Student: What stands out about the site on this target, a response regulator from Emticicia?

Tutor: A phenylalanine on a helix otherwise rich in acidic side chains, an oily ring amid negative charge. The structures and binding effects we discuss may be plausible, but all are computed, not measured.

Student: Here is the target: MTKLNYHIILADDDEDDRTFFKEALLETESSVTVNTASDGIELMNLLSHTLPDAIFLDLNMPFKNGQECLSEIKNNRRYKNIPVVIYSTSSNVDQINSTFKAGANLYISKPDSYLKLKIILKKVFTLKCEEYKPQPDKEKFVLKY

And the starting design, a 63-residue minibinder: SFLQLMRDRAAAANGGRPVDVLPDPVLREGVYQASRRYKAALDRGDHELAERIARDALRELFN

Here is the predicted structure of the unmutated complex.
């Protein structure tokens, strides 16, 4: 059951973070493609046209923030089974807990180096989204790297 | 955006022609670190440090 091409959406309002994510992905996972959204409204529009294999979701976005998007996705029959990976600058316990409760599948703090970003992407896509489809135990929700 | 600042300045230094500011993995690491330090300096109001970070990153790009 190995998927040859893996399609994700990255929703993040920071142009630099979108660019670095795409560059790191190209260097680590040639079988993964990414579409980007710069805010929550654009994310929901992309979902209405294409169902990705996973969503990487920044929490701090204008117009419709990441928590609002997460709730909408997990309450929609079409989208609720798509794994949602939180990709945030924050390690705030309240945000970790609220996103876990809302049904997010993995929590990643944005790394402090480009090398770590590549390591994270390698680790996430080696495990494949199927291993994240059931929400993990709370203890394993935040990705250690 | 730090990357857009770098693109604009690199093009100005290259006769107005676009320059790839992320040409290889080594420079990507350096530019990533510079972007984070630049944003942190701006968040603290340290515009002199932010400008030095941008200048150093641009110099490294053309080495």
């Amino acid at each position: 059951m190995t998927k040859l091409n893996y399609h994700i959406i990255l929703a993040d309002d920071d142009e630099d973070d979108r660019t670095f994510f795409k560059e790191a992905l190209l260097e680590t996972e040639s079988s993964v493609t990414v579409n980007t959204a710069s805010d929550g409204i654009e994310l929901m529009n992309l979902l209405s046209h294409t169902l990705p294999d996973a969503i990487f979701l920044d929490l701090n976005m204008p117009f419709k923030n990441g928590q609002e998007c997460l709730s909408e996705i997990k309450n929609n029959r079409r989208y609720k089974n798509i794994p949602v990976v939180i990709y945030s600058t924050s390690s705030n316990v309240d945000q970790i807990n609220s996103t876990f409760k809302a049904g997010a599948n993995l929590y990643i703090s944005k790394p402090d180096s480009y090398l770590k970003l590549k390591i994270i992407l390698k680790k996430v896509f080696t495990l494949k989204c199927e291993e994240y489809k059931p929400q993990p135990d709370k203890e394993k929700f935040v990705l250690k790297y | 955006s730090f990357l857009q600042l770098m693109r604009d300045r690199a093009a100005a230094a290259n006769g107005g022609r676009p320059v790839d500011v992320l040409p290889d993995p080594v420079l990507r690491e350096g530019v990533y670190q510079a972007s984070r330090r630049y944003k942190a300096a701006l968040d603290r109001g340290d515009h002199e440090l932010a400008e030095r970070i941008a200048r150093d990153a641009l110099r490294e790009l053309f080495n």

How do they meet?

Tutor: That phenylalanine is the target's Phe20, touched by the binder's Leu3, Leu22, Tyr32 and Ser35. The binder's N-terminus hydrogen-bonds to target Asp16. Its second helix runs from the target's Glu23 and Glu27, past the stretch from Pro111 to Leu115, to Asp14.

Student: The first trial is F2K, at the start of the binder's first helix. How does it fare?

Tutor: It scores below the starting design. Phe2 hydrogen-bonds to target Asp16 through its backbone, whereas Lys2 holds no lasting contact. Some contacts form elsewhere, but binder Leu3 leaves target Phe20 and Ser1 leaves target Glu15. Lysine has the same backbone, so the mutation probably changes how this end sits.

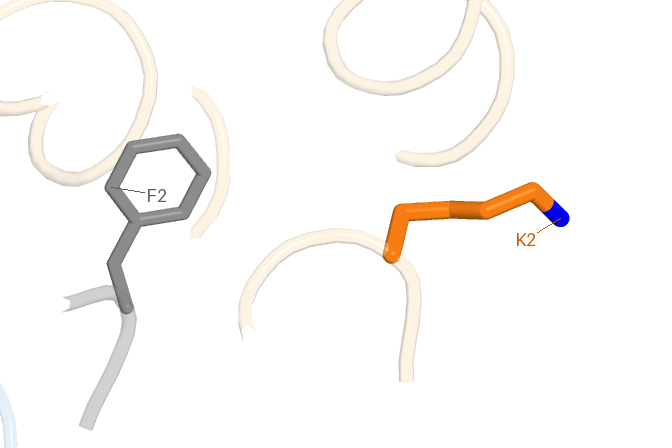
F2K, with the old binder overlaid on the new pose, the old side chain gray and the new orange; target residues, blue in close-ups, are too distant to appear. Throughout, dashed lines are the polar contacts of just the one model drawn; a bond that most other predictions lack is treated as absent in the text.

Student: What about K39L, in the second helix?

Tutor: That is predicted to diminish binding. Lys39 forms salt bridges with the target's Asp14 and Asp16, while leucine finds no steady partner. Binder Ser35 also loses its hydrogen bond to Asp16. This design seems to rely on those polar links, so it stays unchanged.

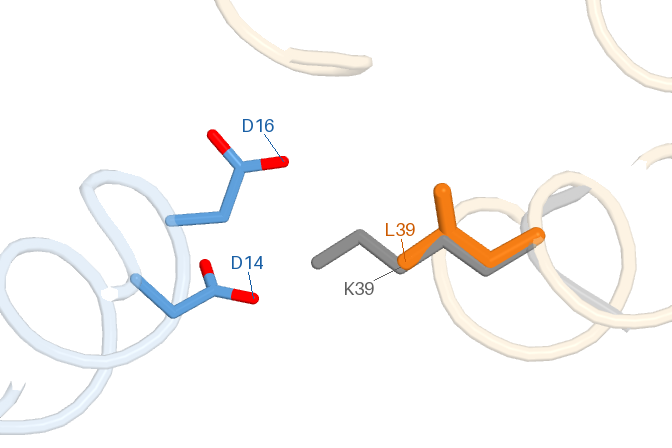
K39L with target Asp14 and Asp16.

Student: And R28F, earlier in that helix?

Tutor: It also scores below the start. Arg28 pairs with the target's Glu23 and Glu27 and lies against its Tyr114. Phenylalanine touches Glu23 and Tyr114 but cannot form salt bridges, a likely cost beside these acids. Binder Leu22 also slips off target Phe20.

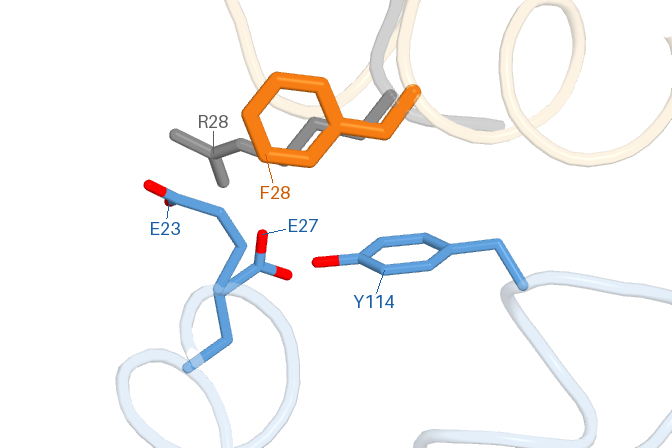
R28F with target Glu23, Glu27 and Tyr114.

Student: Next come P23A, in a binder loop, and E51S, in its third helix.

Tutor: Together they are predicted to boost binding, and this becomes the current lead. Neither position holds onto the target, before or after. Elsewhere, binder Arg36 gains a salt bridge to target Asp17 while several hydrogen bonds disappear. The contacts offer no clear explanation, and neither mutation can be credited alone.

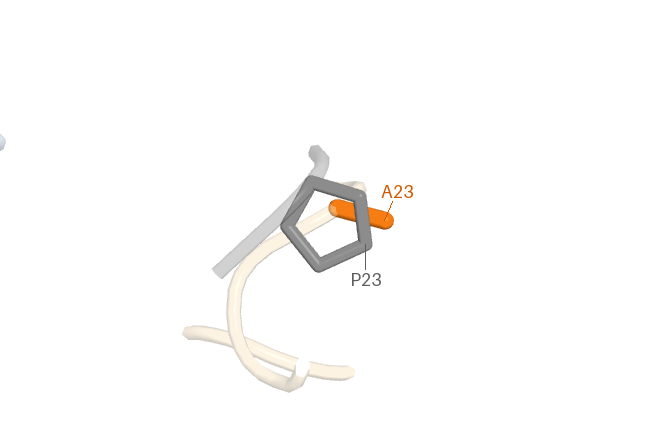
P23A, with no target residue near enough to draw.

Student: What does A13K do, in the first helix?

Tutor: It scores above the current lead and is carried forward. Neither alanine nor lysine has a stable target contact. Extra positive charge might suit an acidic site from a distance, but that is conjecture.

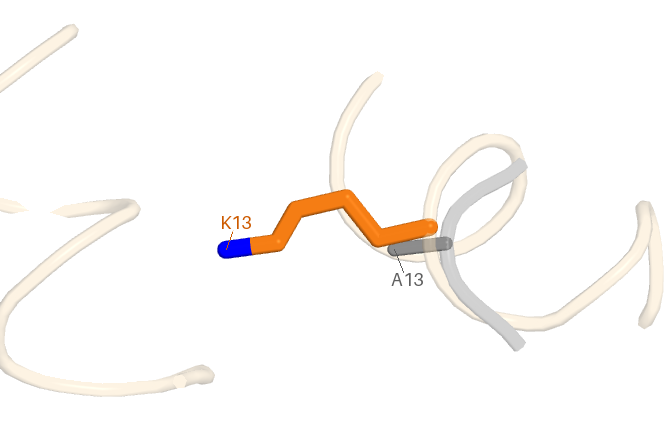
A13K, with no target residue in range.

Student: How about Q33N, in the second helix?

Tutor: Predicted binding is about unchanged, so Gln33 stays. Both amides touch target Ser113, and the shorter asparagine adds a hydrogen bond to the backbone of target Tyr114. Other contacts come and go, perhaps cancelling any benefit.

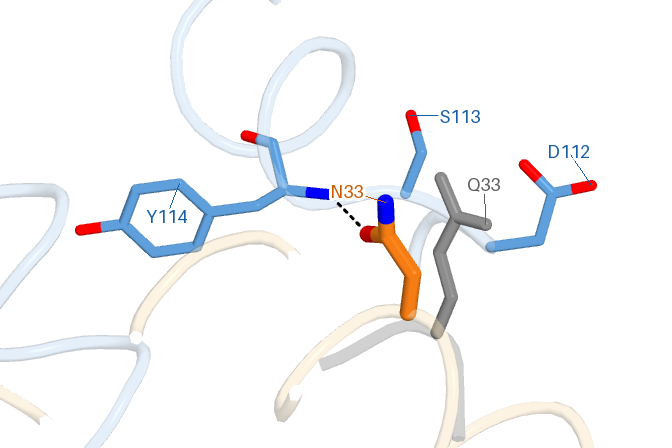
Q33N with target Asp112, Ser113 and Tyr114.

Student: Suppose R28Y and K39L are combined?

Tutor: The pair scores far below the current lead. Tyr28 rests on the target's Phe20 and Tyr114 but gives up arginine's salt bridge to Glu27. Leu39 only grazes target Asp14, where lysine paired with both Asp14 and Asp17. Binder Leu22 loses Phe20 too. Removing charge pairs at both ends of the interface may explain it, though each mutation's share is unknown.

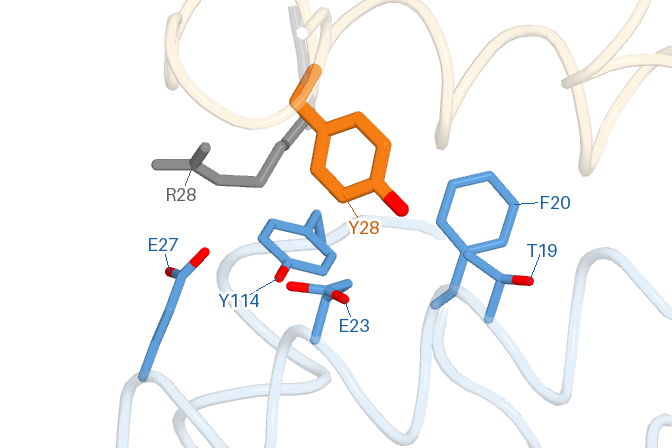
R28Y with target Thr19, Phe20, Glu23, Glu27 and Tyr114.

Student: What happens with S35F, in the second helix?

Tutor: This mutation is predicted to boost binding and joins the current lead. Serine touches only target Phe20, whereas phenylalanine also spreads across Asp14, Asp16 and Asp17. The ring plausibly fills space that serine leaves open, pairing with another aromatic and covering the acids' carbon atoms. Binder Tyr32 now reaches target Leu117 as well, although Lys39 loses its bridge to Asp17.

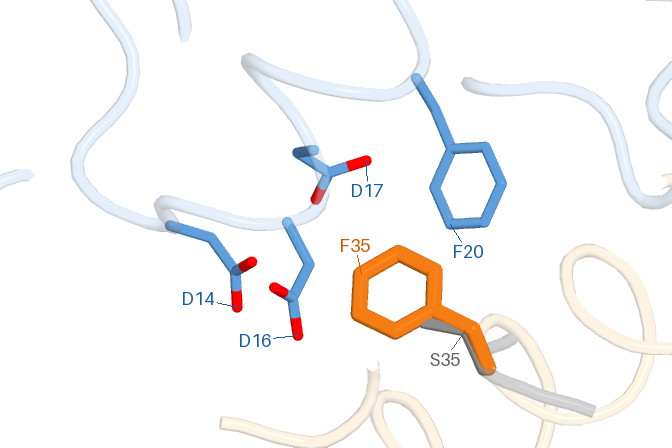
S35F with target Asp14, Asp16, Asp17 and Phe20.

Student: Now L3Y in the first helix, with R36E in the second?

Tutor: They are predicted to diminish binding sharply. Tyr3 keeps the backbone bond to target Asp16 but loses leucine's contact with Phe20. Arg36 pairs with target Asp17 and hydrogen-bonds to the Pro111 backbone; glutamate does neither, and puts negative charge near Asp17. Repulsion, poorer packing or both could be responsible.

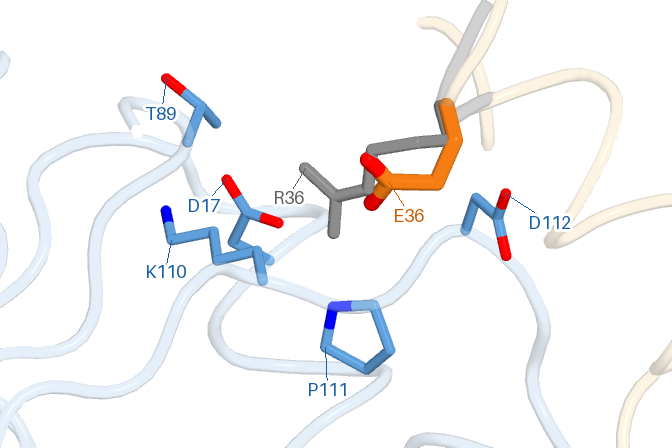
R36E with target Asp17, Thr89, Lys110, Pro111 and Asp112.

Student: And the neighboring mutations R28M and E29W?

Tutor: That design scores far below the current lead. Met28 touches the target's Phe20, Glu23 and Tyr114, but the Glu27 salt bridge is gone. Glu29 accepts hydrogen bonds from the backbone of target Tyr114 and Leu115, while tryptophan merely leans on them. Binder Leu22 again leaves Phe20. Hydrophobic bulk looks a poor substitute for these polar links, though the two effects cannot be separated.

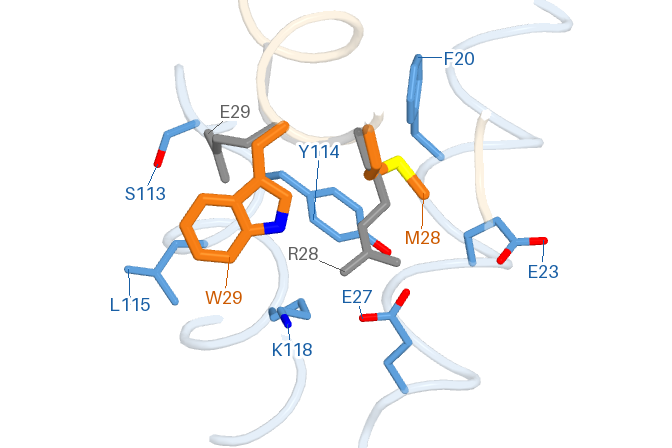
R28M and E29W with target Phe20, Glu27, Tyr114 and Leu115 among their neighbors.

Student: What of Y32V, midway along the second helix?

Tutor: Valine is predicted to diminish binding. Tyr32 lies against the target's Phe20, Asp112, Ser113, Tyr114 and Leu117 and hydrogen-bonds to its Pro111 backbone. Valine retains Phe20, Ser113 and Tyr114 but loses the rest, probably because it lacks both the reach and the hydroxyl.

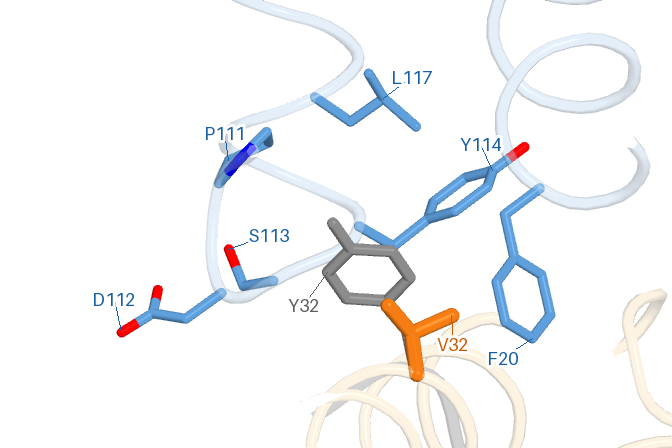
Y32V with target Phe20, Pro111 to Tyr114, and Leu117.

Student: Does R7F, in the first helix, matter?

Tutor: It scores level with the current lead and is not kept. Arg7 pairs with target Glu15 in the starting design, but by now only brushes Thr19. Phenylalanine finds no lasting contact, so little seems to be lost or gained.

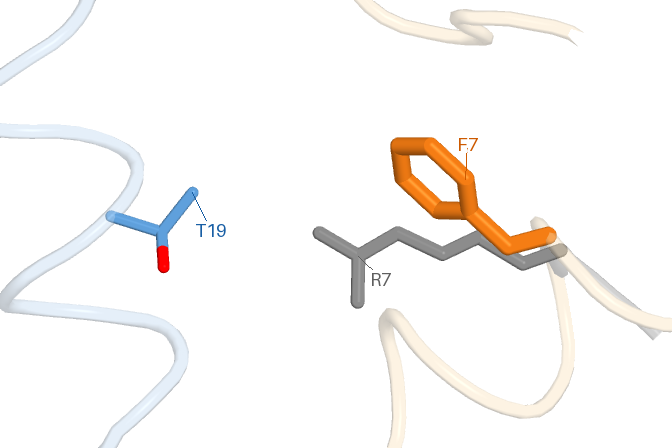
R7F with target Thr19.

Student: What about Q33R?

Tutor: Predicted binding hardly moves, and glutamine remains. Arginine touches target Ser113 just as glutamine does, and its charge forms no salt bridge. This position appears tolerant of different polar side chains.

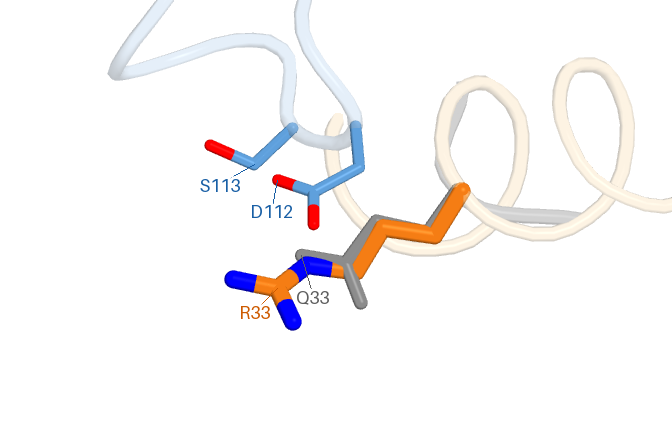
Q33R with target Asp112 and Ser113.

Student: How does R28F fare in the current lead?

Tutor: It scores below it. The ring contacts the target's Phe20 and Tyr114 and removes a positive charge near its Lys118, but forfeits the Glu27 salt bridge. Binder Leu3 and Leu22 both come off Phe20. Every replacement for Arg28 loses that bridge and the Leu22 contact, suggesting that arginine supports both charge pairing and nearby packing.

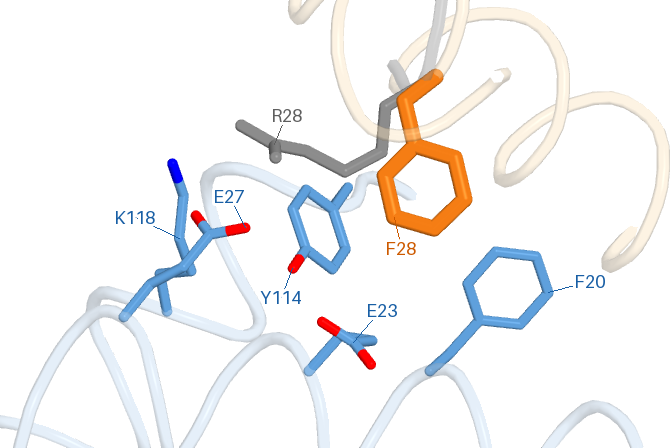
R28F with target Phe20, Glu23, Glu27, Tyr114 and Lys118.

Student: And R36Y?

Tutor: It scores about even, so Arg36 stays. Tyrosine settles against the target's Pro111 and Asp112, giving up the Asp17 salt bridge and the Pro111 hydrogen bond. It also removes a positive charge close to target Lys110, so the trade may balance. Arginine's bonds thus look dispensable, and losing them is unlikely by itself to explain the drop with L3Y and R36E.

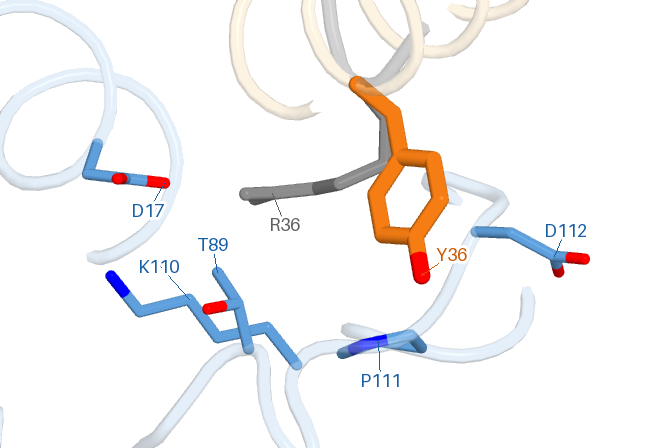
R36Y with target Asp17, Thr89, Lys110, Pro111 and Asp112.

Student: What if Y32N is paired with F35M?

Tutor: Together they are predicted to diminish binding greatly. The binder can no longer be placed reliably, so the new contacts are unknown. The original rings both touch target Phe20, with Tyr32 extending to the Pro111 loop and Phe35 to the aspartates. Removing both may dismantle the center of the interface, but the blame cannot be divided.

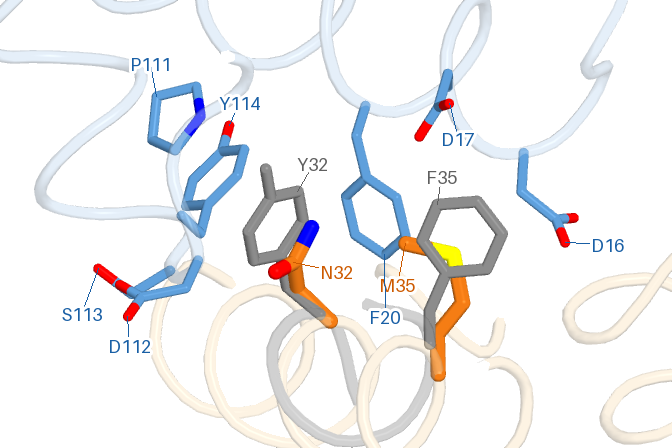
Y32N and F35M with target Asp16, Asp17, Phe20 and Pro111 to Tyr114.

Student: What does R55E do, in the third helix?

Tutor: Predicted binding holds steady, and the mutation is left out. Neither side chain engages the target. Since this charge reversal makes little difference, overall charge is a doubtful explanation for the earlier gain from A13K.

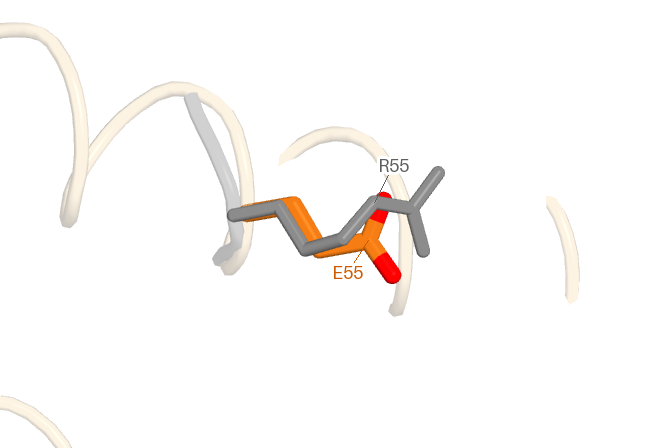
R55E, with no target residue close enough to show.

Student: How about R7Y?

Tutor: It scores on a par with the current lead, which stays as it is. Arginine's faint touch on target Thr19 goes, and tyrosine, like phenylalanine, finds no steady partner. A ring here apparently has little to reach.

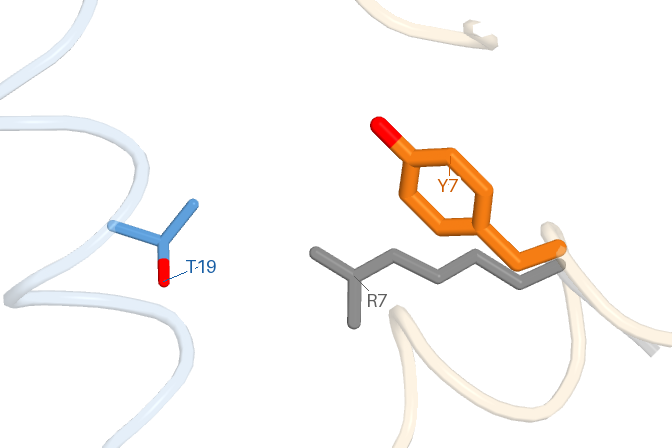
R7Y with target Thr19.

Student: And K39L in the current lead?

Tutor: Predicted binding is essentially the same, and lysine is retained. Leucine keeps contact with target Asp14 but loses the salt bridge. In the starting design this mutation costs more, but there lysine also pairs with target Asp16 and leucine touches nothing steadily. With binder Phe35 now covering the aspartates, the charge may matter less.

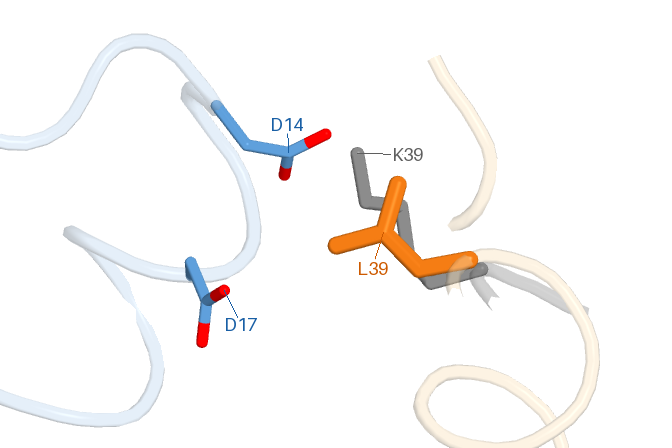
K39L with target Asp14 and Asp17.

Student: Which design is best overall?

Tutor: The one carrying A13K, P23A, S35F and E51S. It scores far above the start, with a confidently predicted interface: SFLQLMRDRAAAKNGGRPVDVLADPVLREGVYQAFRRYKAALDRGDHELASRIARDALRELFN

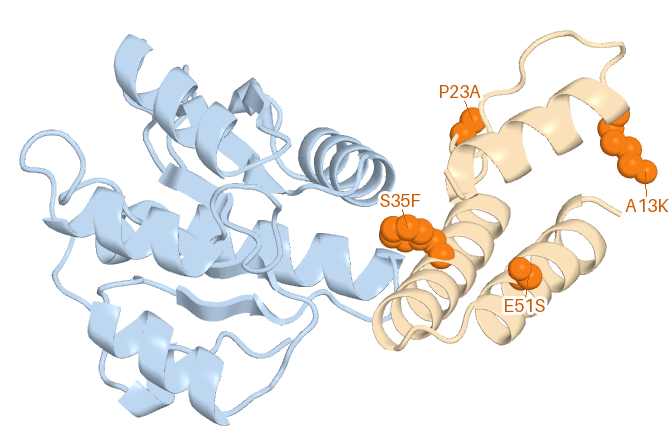
The final complex, with the target pale blue, the binder pale orange and side chains that differ from the start as orange spheres.

Student: So what does this target want from a binder?

Tutor: The predictions favor surrounding its Phe20 with hydrophobic side chains, led by aromatic rings: tyrosine at binder position 32, reaching the Pro111 backbone, and phenylalanine at 35, covering the aspartates. Binder Leu3 and Leu22 complete that cluster, while the N-terminal backbone, with Phe2, holds target Asp16.

Around it, they favor arginine at binder position 28 for target Glu27. Glutamate at 29 suits the backbone of target Tyr114 and Leu115, though it is never changed alone. Binder positions 7, 33 and 55 look tolerant, 36 accepts arginine or tyrosine, and 39 accepts lysine or leucine in the design with Phe35.

They disfavor shrinking Tyr32, putting lysine at binder position 2 and trading Arg28 for an uncharged side chain. Less certainly, they argue against an acid at 36, facing the target's Asp17.